# Reading a Binder Interface Edit by Edit: The Phage Head-Tail Joining Protein

The target is the phage head-tail joining protein from *Sphingomonas*, and the binder is a small helical protein of 84 residues.

Target sequence: MTVSAGELRHRIDIVRSAKTPTGRGGFTETVATIAGNVAAKVEGLTGTEAVKEKVLRGVRVYRLTIRWRPGILTSDRISYSGDPEPLNIRSAVDLDGRRRWLVIHADTEA

Starting binder sequence: SKEHIEYFKKMIREEIEEFLKQLKKNEYEDIDDALEDVRAFVQILRALYKVYKKENPDIAKKVFKELLEEFLKKVKEILKEKFS

The predicted pose of the binder on its target:
């Protein structure tokens, strides 16, 4: 458990697709930025067999660390300026159970 | 339609209830830490309000006023218990 605030050198947005009722009885799909300009540590991953297989298919895999916060869903996506593709969240875990850091694994696979 | 609006309200209420459960369960060193969590969740509600407002301004205002009033009342009760 070795994260310090000075390591959060990048900025990300966390976004959510929402079905929003229209006035006409249907839904439209819209994107809400649920957390904007969030300080993050962003690490591209290699090395494990599971990550290696994704990389061979052209999938980029990231570990992102942010200050712990409530309300992030695994169906949310990350917008990161260092990658043109949206990052799909695969997990978001309280690093050490102390609600200080949230560690997110995300990748570019749809 | 009324069914679509009620579905949306139900979804947001479920997120509110899950947050309130976490707020109640979590241990905080002081009230500032708890208020920071509340502030972060309010930003989520605000983001959803903005999206809904573009589609249904009058309905969005009414619905989110109701949900926000309900939310703040429960937050106040929880924080009073934890930091009294």
């Amino acid at each position: 458990m070795t994260v310090s605030a000075g390591e959060l050198r990048h900025r990300i947005d966390i976004v959510r697709s929402a079905k929003t009722p229209t006035g006409r009885g249907g839904f439209t799909e819209t994107v809400a930025t649920i957390a904007g300009n969030v300080a993050a540590k962003v690490e591209g991953l290699t090395g494990t067999e599971a990550v290696k297989e994704k990389v061979l298919r052209g999938v980029r895999v990231y570990r992102l660390t942010i200050r712990w916060r409530p309300g992030i869903l695994t169906s949310d996506r990350i917008s990161y300026s260092g990658d043109p593709e949206p990052l799909n969240i695969r997990s978001a875990v309280d690093l050490d159970g102390r609600r200080r850091w949230l560690v997110i694994h995300a990748d570019t696979e749809a | 339609s009324k069914e679509h609006i009620e579905y949306f309200k139900k979804m947001i209420r479920e997120e509110i209830e899950e947050f309130l459960k976490q707020l109640k369960k979590n241990e905080y060193e002081d009230i500032d830490d708890a208020l920071e969590d509340v502030r972060a969740f309010v930003q989520i509600l605000r983001a959803l309000y903005k999206v809904y407002k573009k589609e249904n301004p009058d309905i969005a205002k009414k619905v989110f006023k109701e949900l926000l009033e309900e939310f703040l009342k429960k937050v106040k009760e929880i924080l009073k218990e934890k930091f009294s």

Every structure and every binding change described here was computed by a structure prediction model; nothing was measured in the lab.

## Helix 2 and the First Loop

Round 1. D37N + E55D on the target: a probable impairment, so the starting design stayed the reference. Both residues sit in helix 2 of the binder. In the reference, D37 lay against the target's W68 and P70, and E55 against T20 and T28. The model gave no dependable pose for the variant, so its new contacts cannot be read. One plausible reason is that asparagine gives up the negative charge of D37 on a side of the target that carries arginines. Aspartate at 55 is also shorter than glutamate, and the two effects cannot be separated.

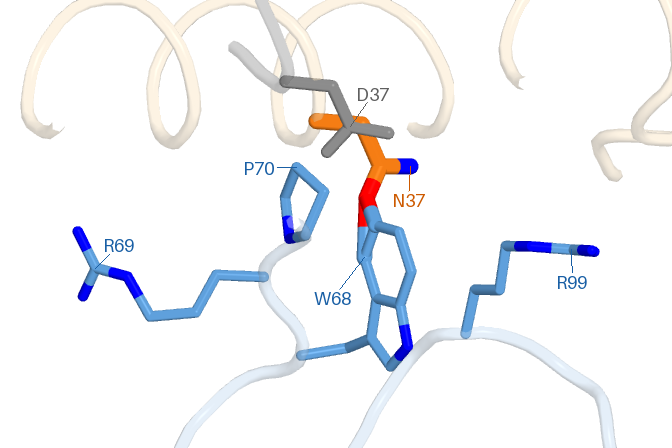
Close-up of D37N near the target's W68, R69, P70 and R99, with the old side chain in gray, the new one in orange and the target's residues in blue. These views use one predicted model apiece and draw its polar contacts as dashes; only those that persist from model to model count as bonds in the text.

Round 2. For N26I + N56H, binding to the target was predicted to be lower, and the reference did not change. Both positions are in binder loops. N26 had rested on the target's R99, while the side chain of N56 had hydrogen-bonded to the backbone of P21. No reliable pose came back for the pair, so the fate of those two contacts is unknown. The contacts do not say which edit was responsible.

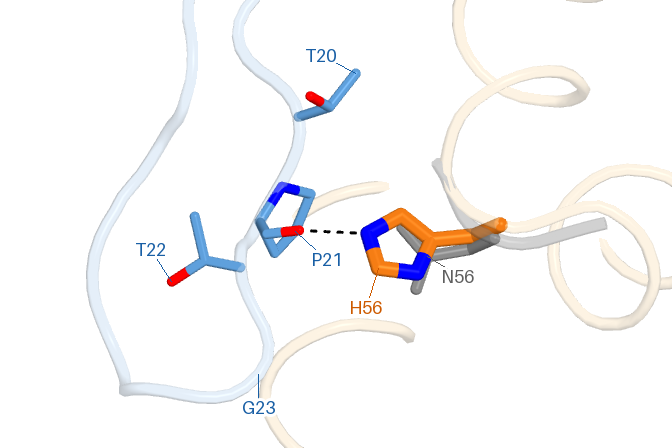
Close-up of N56H, with the target's T20, P21, T22 and G23.

Round 3. Versus the reference, H4F + I44L was predicted to bind worse, and it was dropped. H4, in helix 1, had touched the target's P21, G25, G26 and F27. I44, in helix 2, had sat against I34 and G71. The variant's pose was too uncertain to interpret. Leucine is as large and as greasy as isoleucine but branches differently, so I44 may be filling a space that is particular about shape. The larger ring at position 4 could equally have been the problem.

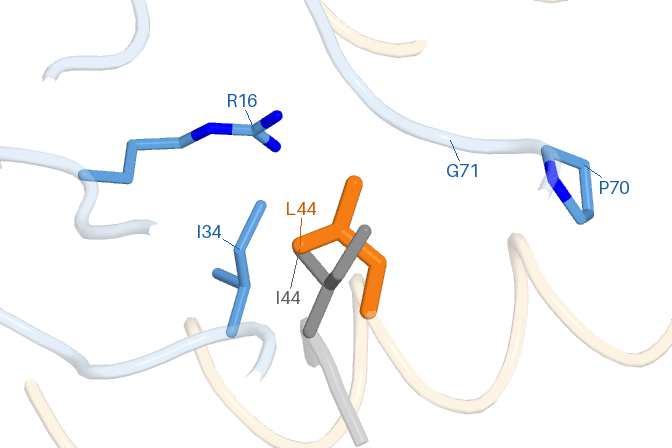
Close-up of I44L, with the target's R16, I34, P70 and G71.

Round 4. N26D + V51L on the target: a probable impairment, leaving the starting design as the reference. N26 lay against the target's R99, and V51, in helix 2, against T30 and A32 on the strands. Again the model offered no trustworthy pose. A negative charge close to R99 might have been expected to help, yet the pair still lost. Leucine is bulkier than valine, and the space beside T30 and A32 may have little room to spare, though the pairing leaves this unproven.

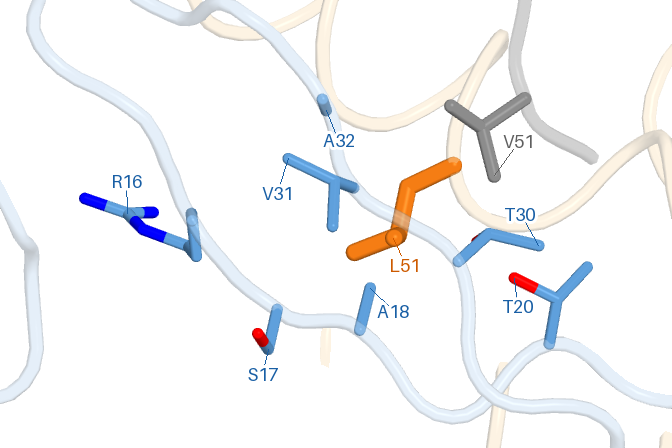
Close-up of V51L, laid onto the earlier design's pose, with the target's R16, S17, A18, T20, T30, V31 and A32.

## The Corner Around P21

Round 5. For F8Y + A60I, binding to the target was predicted to be higher, and the pair became the new reference. Position 8, in helix 1, met the target's P21 both before and after. Tyrosine keeps the aromatic ring and adds a polar hydroxyl, which may suit a partly exposed edge. Position 60, in helix 3, had no steady contact with the target in either form.

Neighboring residues shifted too. The side chain of Y7 gained a hydrogen bond to the backbone of the target's K19 and a contact with P21, and Y52 moved from T20 to A18. H4 let go of G25 and F27. Which edit drove the gain is not settled.

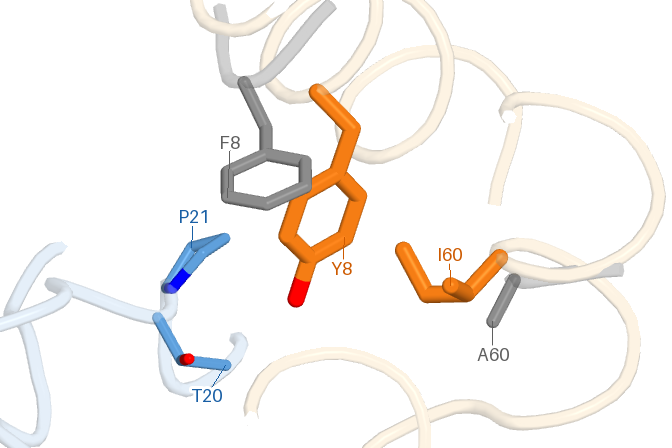
Close-up of F8Y and A60I, the old binder laid onto the new pose, with the target's T20 and P21.

Round 6. Versus the reference, F41L + N56H was predicted to bind better, and both edits were carried forward. F41, in helix 2, had no steady contact with the target, and neither did L41. At position 56 there was a visible change: asparagine had held nothing steadily in this reference, whereas histidine settled against the target's P21. An aromatic ring is a natural partner for proline, which may explain part of the gain. N56H had lost in round 2 beside N26I, so its value seems to depend on its surroundings.

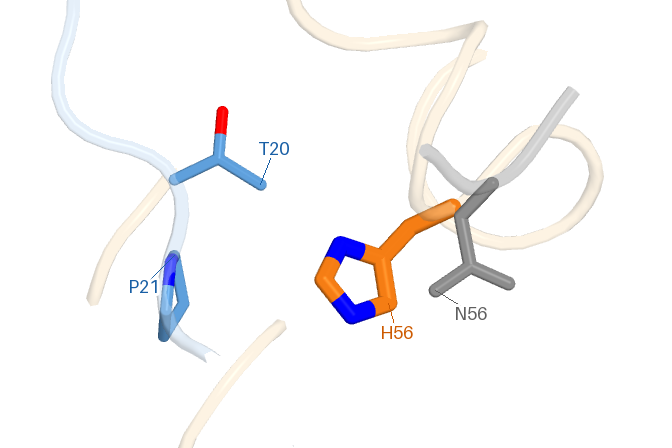
Close-up of N56H, with the target's T20 and P21.

Round 7. Y8F + H56N on the target: a probable impairment, so Y8 and H56 stayed in the reference. These edits returned two positions to their starting residues, and neither F8 nor N56 kept a steady hold on the target's P21. Other contacts moved as well. H4 traded P21 for T20, Y7 lost its hydrogen bond to the backbone of K19, E55 came away from T20, and the side chain of Y52 picked up a hydrogen bond to the K19 backbone. The likeliest reading is that less aromatic and polar contact around P21 cost the design, although the two reversals were not tested apart.

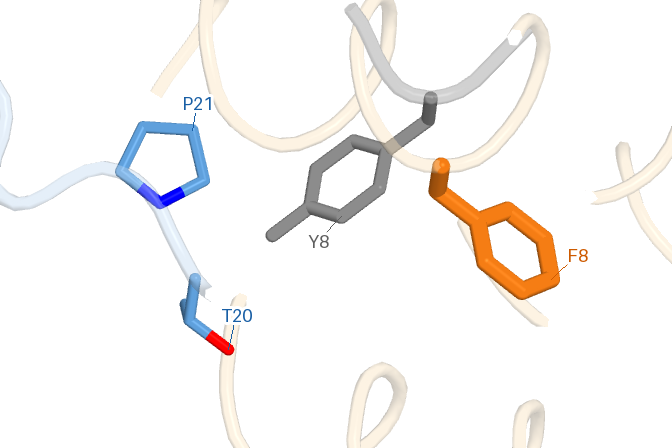
Close-up of Y8F, with the target's T20 and P21.

## Helix 2 Against the Arginine Loops

Round 8. For D33E + D37S + Q43E, binding to the target was predicted to be far lower, and the reference stood. All three positions are in helix 2. D33 had no steady contact, and Q43 only brushed the target's R69. D37 was doing much more: it lay against W68 and P70 and formed a salt bridge with R99. The variant had no pose worth reading. Serine is small and uncharged, so it cannot make that salt bridge, and this probably contributed to the large drop.

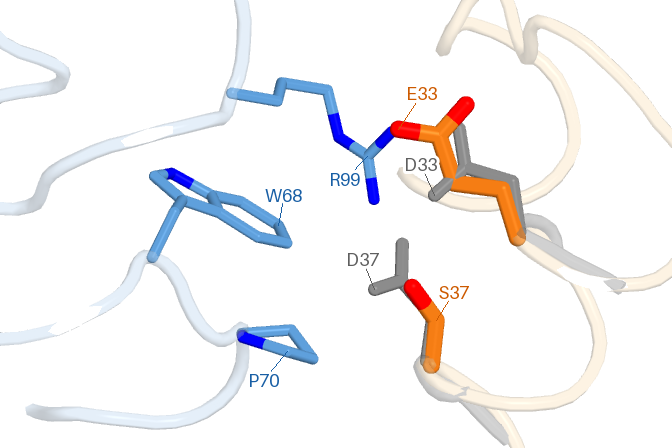
Close-up of D37S and D33E, laid onto the earlier design's pose, with the target's W68, P70 and R99.

Round 9. Versus the reference, D37S + A47G was predicted to bind far worse, and it was not kept. D37S was again present, this time with a different partner. A47, in helix 2, had made only light contact with the target's A32, T33 and I34. The model could not place the variant with any confidence. Losing the charge that paired with R99 remains a reasonable explanation, now seen in two settings, but A47G had not yet been separated from it.

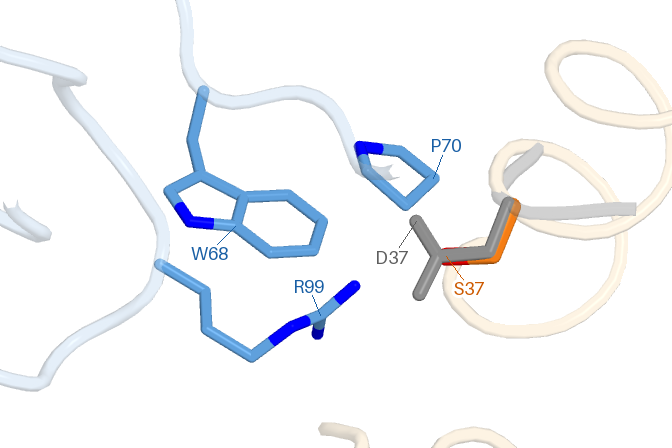
Close-up of D37S, laid onto the earlier design's pose, with the target's W68, P70 and R99.

Round 10. H4V + Q43E + A47G on the target: a probable improvement, and the three edits entered the reference together. Position 4 kept its contact with the target's P21 as valine. Position 43 changed most. Glutamine had only grazed R69, while E43 formed a salt bridge with R69, hydrogen-bonded through its side chain to the backbone of G36, and touched A35. A negative charge facing an arginine probably helped.

G47 still met A32 and T33 lightly but no longer reached I34. Nearby, A40 gained contact with R69, and Y28 loosened from R99. Since Q43E and A47G were both acceptable here, suspicion over rounds 8 and 9 falls more heavily on D37S.

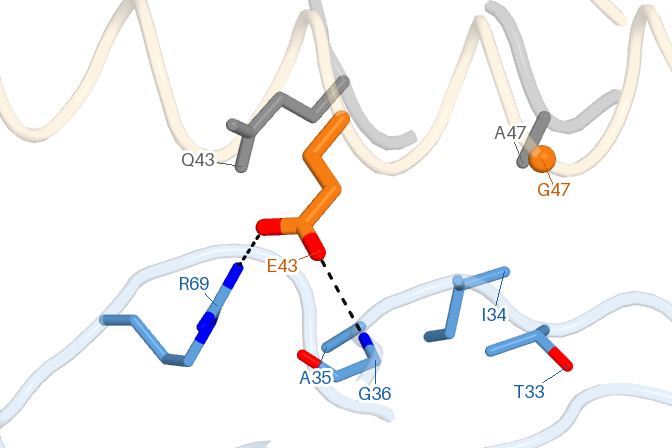
Close-up of Q43E and A47G, with the target's T33, I34, A35, G36 and R69.

Round 11. For E15Y + D37E + G47V, binding to the target was predicted to be far lower, and nothing was carried forward. E15, in helix 1, had formed a salt bridge with the target's R16. D37 rested on P70, and G47 lightly met A32 and T33. The variant's contacts could not be resolved. Tyrosine has no negative charge to offer R16, which is a likely cost. D37E kept its charge but is longer, and valine at 47 is bulkier than glycine, so the blame cannot be divided.

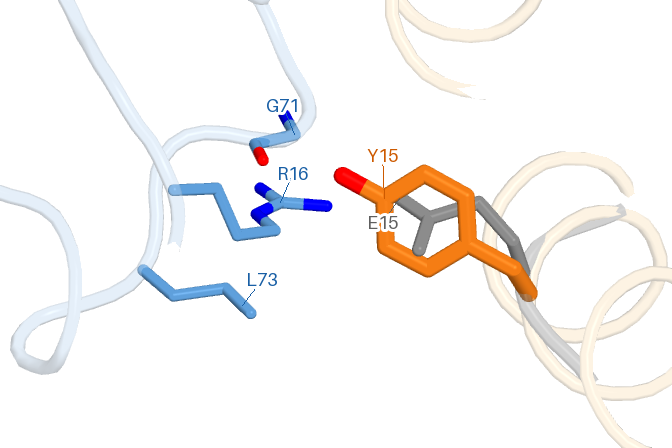
Close-up of E15Y, laid onto the earlier design's pose, with the target's R16, G71 and L73.

## The Strand Face and the Loop at Y28

Round 12. Versus the reference, I44W + V51F was predicted to bind far worse, and both original residues stayed. In helix 2, I44 sat against the target's I34 and G71, and V51 against T30 and A32. No settled pose emerged for the variant. Both edits put a large aromatic ring where a mid-sized greasy side chain had been, and the likely trouble is too much bulk against the strands. Together with rounds 3 and 4, this makes two different replacements at each position that failed to help.

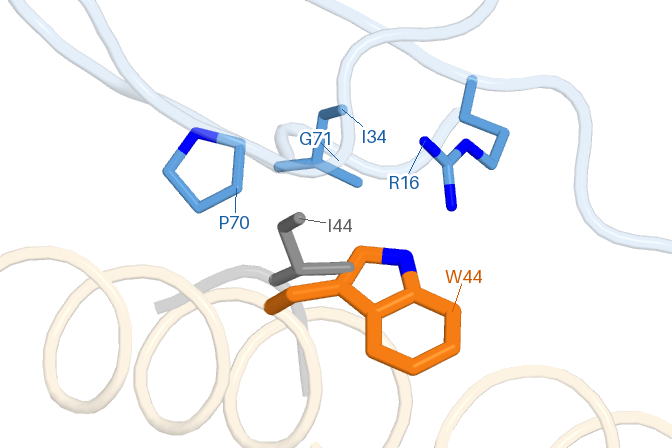
Close-up of I44W, laid onto the earlier design's pose, with the target's R16, I34, P70 and G71.

Round 13. Y28L + L48I on the target: a probable and large impairment, so the reference held. Y28, in the loop, touched the target's R99 only lightly. L48, in helix 2, did the same with A18 and A32. The variant's pose was not dependable. Contacts this slight do not account for so large a predicted loss, and the cause stays open.

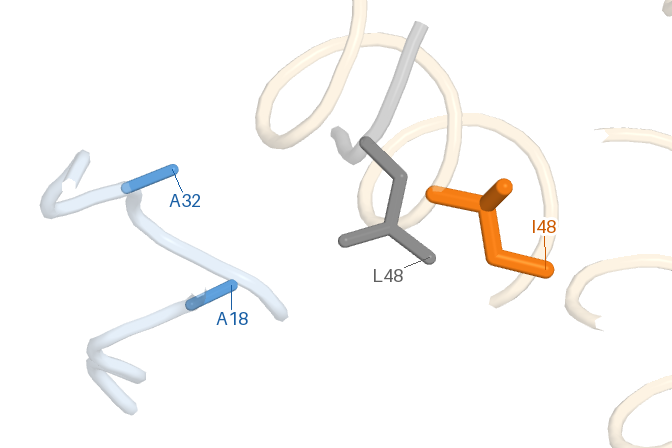
Close-up of L48I, with the target's A18 and A32.

Round 14. For V4T + E43M, binding to the target was predicted to be far lower, and the pair was set aside. V4 had rested on the target's P21. E43 had held R69 by a salt bridge, the G36 backbone by a hydrogen bond, and A35 by contact. How the variant would sit could not be determined. Methionine is uncharged and cannot form the salt bridge, a probable cost. Threonine is about the size of valine but more polar, and its share is unknown.

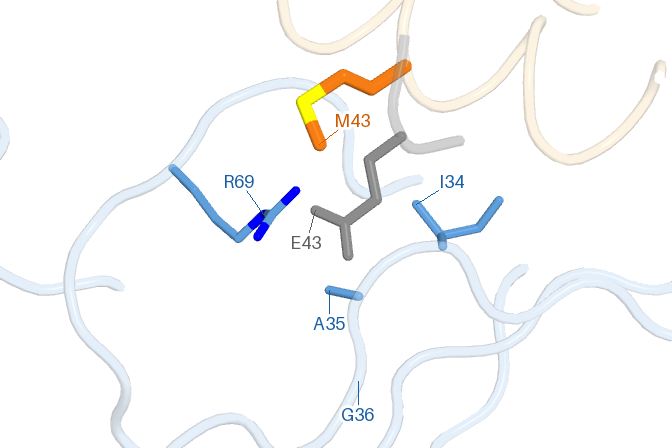
Close-up of E43M, with the target's I34, A35, G36 and R69.

Round 15. Versus the reference, Y28I + E43Q was predicted to bind far worse, and neither edit was adopted. Glutamine closely matches glutamate in size but has no charge, so the salt bridge to the target's R69 could not survive. That fits the gain seen when E43 arrived. Y28, still only lightly touching R99, was replaced by a greasy residue for the second time, again in a losing pair. With no usable pose, the two effects cannot be weighed against each other.

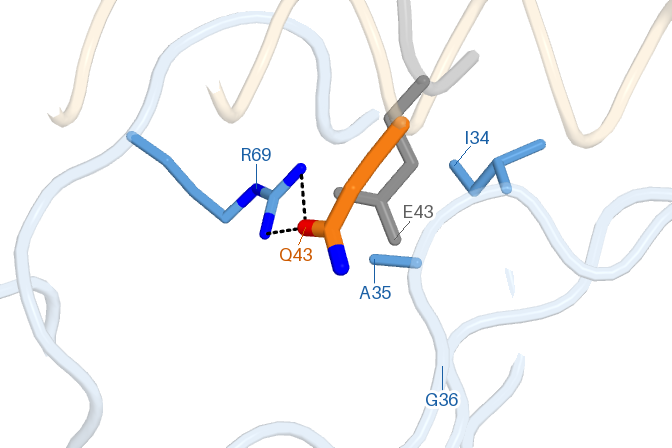
Close-up of E43Q, with the target's I34, A35, G36 and R69.

## Loop Positions and Helix Ends

Round 16. N26D + E55P + H56N on the target: a probable and large impairment, and the reference was unchanged. N26 lay against the target's R99, E55 against T20, and the side chain of H56 hydrogen-bonded to the backbone of P21. The model reached no firm pose. Proline is smaller than glutamate and may offer T20 less to rest on. H56N lost for a second time, but once more in company.

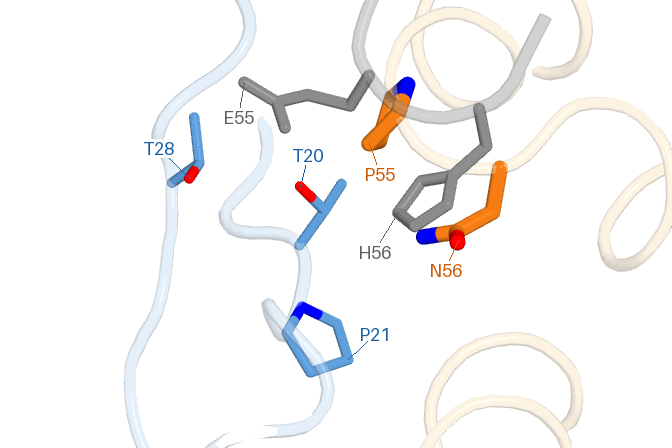
Close-up of E55P and H56N, with the target's T20, P21 and T28.

Round 17. For Y8D + F19V, binding to the target was predicted to be far lower, and both aromatic residues were retained. In helix 1, Y8 faced the target's P21 and F19 faced P70. The variant could not be posed reliably. Each edit swapped a ring beside a proline for a smaller side chain without one, and in Y8D a charged one. Loss of that aromatic contact is the probable reason.

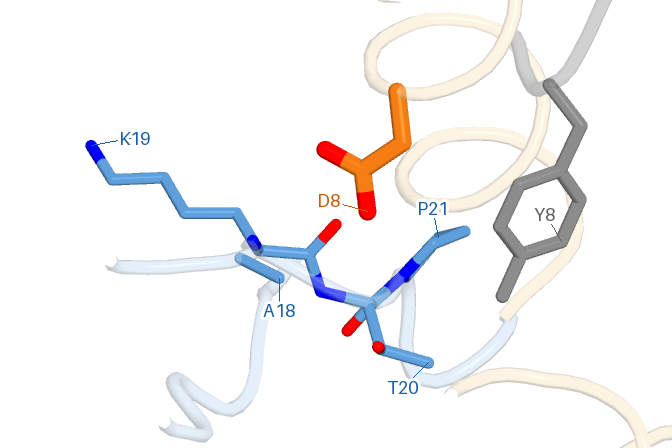
Close-up of Y8D, laid onto the earlier design's pose, with the target's A18, K19, T20 and P21.

Round 18. Versus the reference, N26I + E55K was predicted to bind better, and it became the new reference. I26 kept the contact with the target's R99, and K55 kept the one with T20. E43 also reached I34, while Y52 let go of A18. Lysine is long, as glutamate is, so position 55 may need reach more than negative charge. N26I had lost in round 2 alongside N56H, yet isoleucine and histidine now sit in the same design, another sign that context matters.

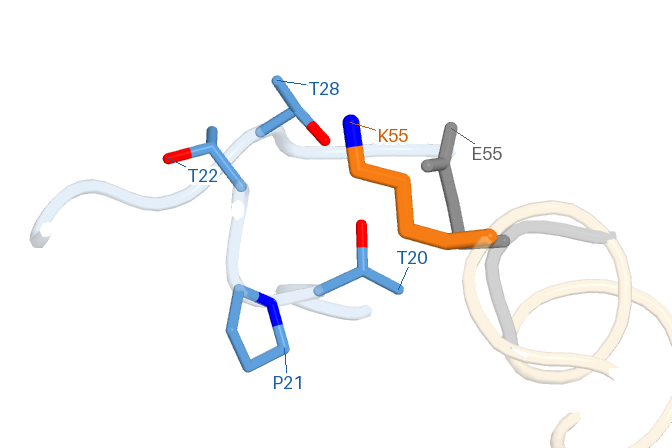
Close-up of E55K, with the target's T20, P21, T22 and T28.

## The Final Design

The best design was the one from round 18. It is predicted to bind far better than the starting binder, and its modelled interface is a confident one.

Final binder sequence: SKEVIEYYKKMIREEIEEFLKQLKKIEYEDIDDALEDVRALVEILRGLYKVYKKKHPDIIKKVFKELLEEFLKKVKEILKEKFS

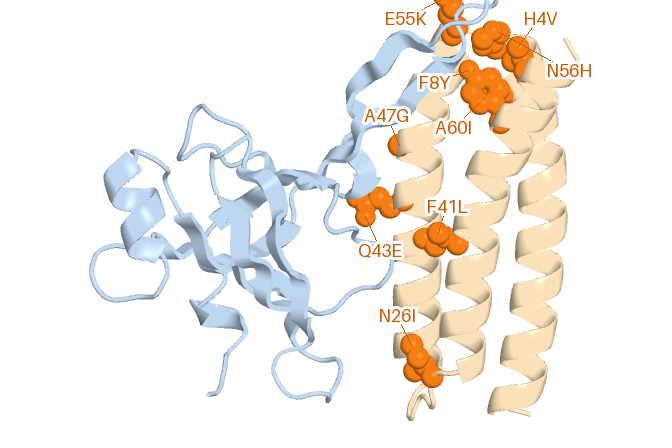
The whole final complex, with the target in pale blue, the binder in pale orange, and the side chains that differ from the start as orange spheres.

## What This Target Wants from a Binder

The predictions favor a binder that surrounds the target's P21 with V4, Y7, Y8 and H56. Tyrosine at 8 did better than phenylalanine or aspartate, and histidine at 56 generally did better than asparagine, though always alongside other edits. F19 and A40 give P70 greasy company, and F19V was in a losing pair.

They also favor negative charge opposite the target's arginines: E15 for R16 and E43 for R69. Uncharged replacements at both positions fell in losing rounds. D37 is best left alone, since asparagine, serine and glutamate all lost there. Charge alone does not explain that, because glutamate keeps it. Nor is charge near R99 a general rule: at position 26 aspartate lost twice, while isoleucine lost once and then won.

Against the strands, mid-sized greasy residues are preferred. I44 and V51 should not be enlarged, and even leucine did not help at either. Position 47 accepted glycine, while valine lost in company. At 55, a long side chain looks better than a short one. Y28 is worth keeping, though its light contacts do not show why. The benefits of L41 and I60, which do not steadily touch the target, remain unproven.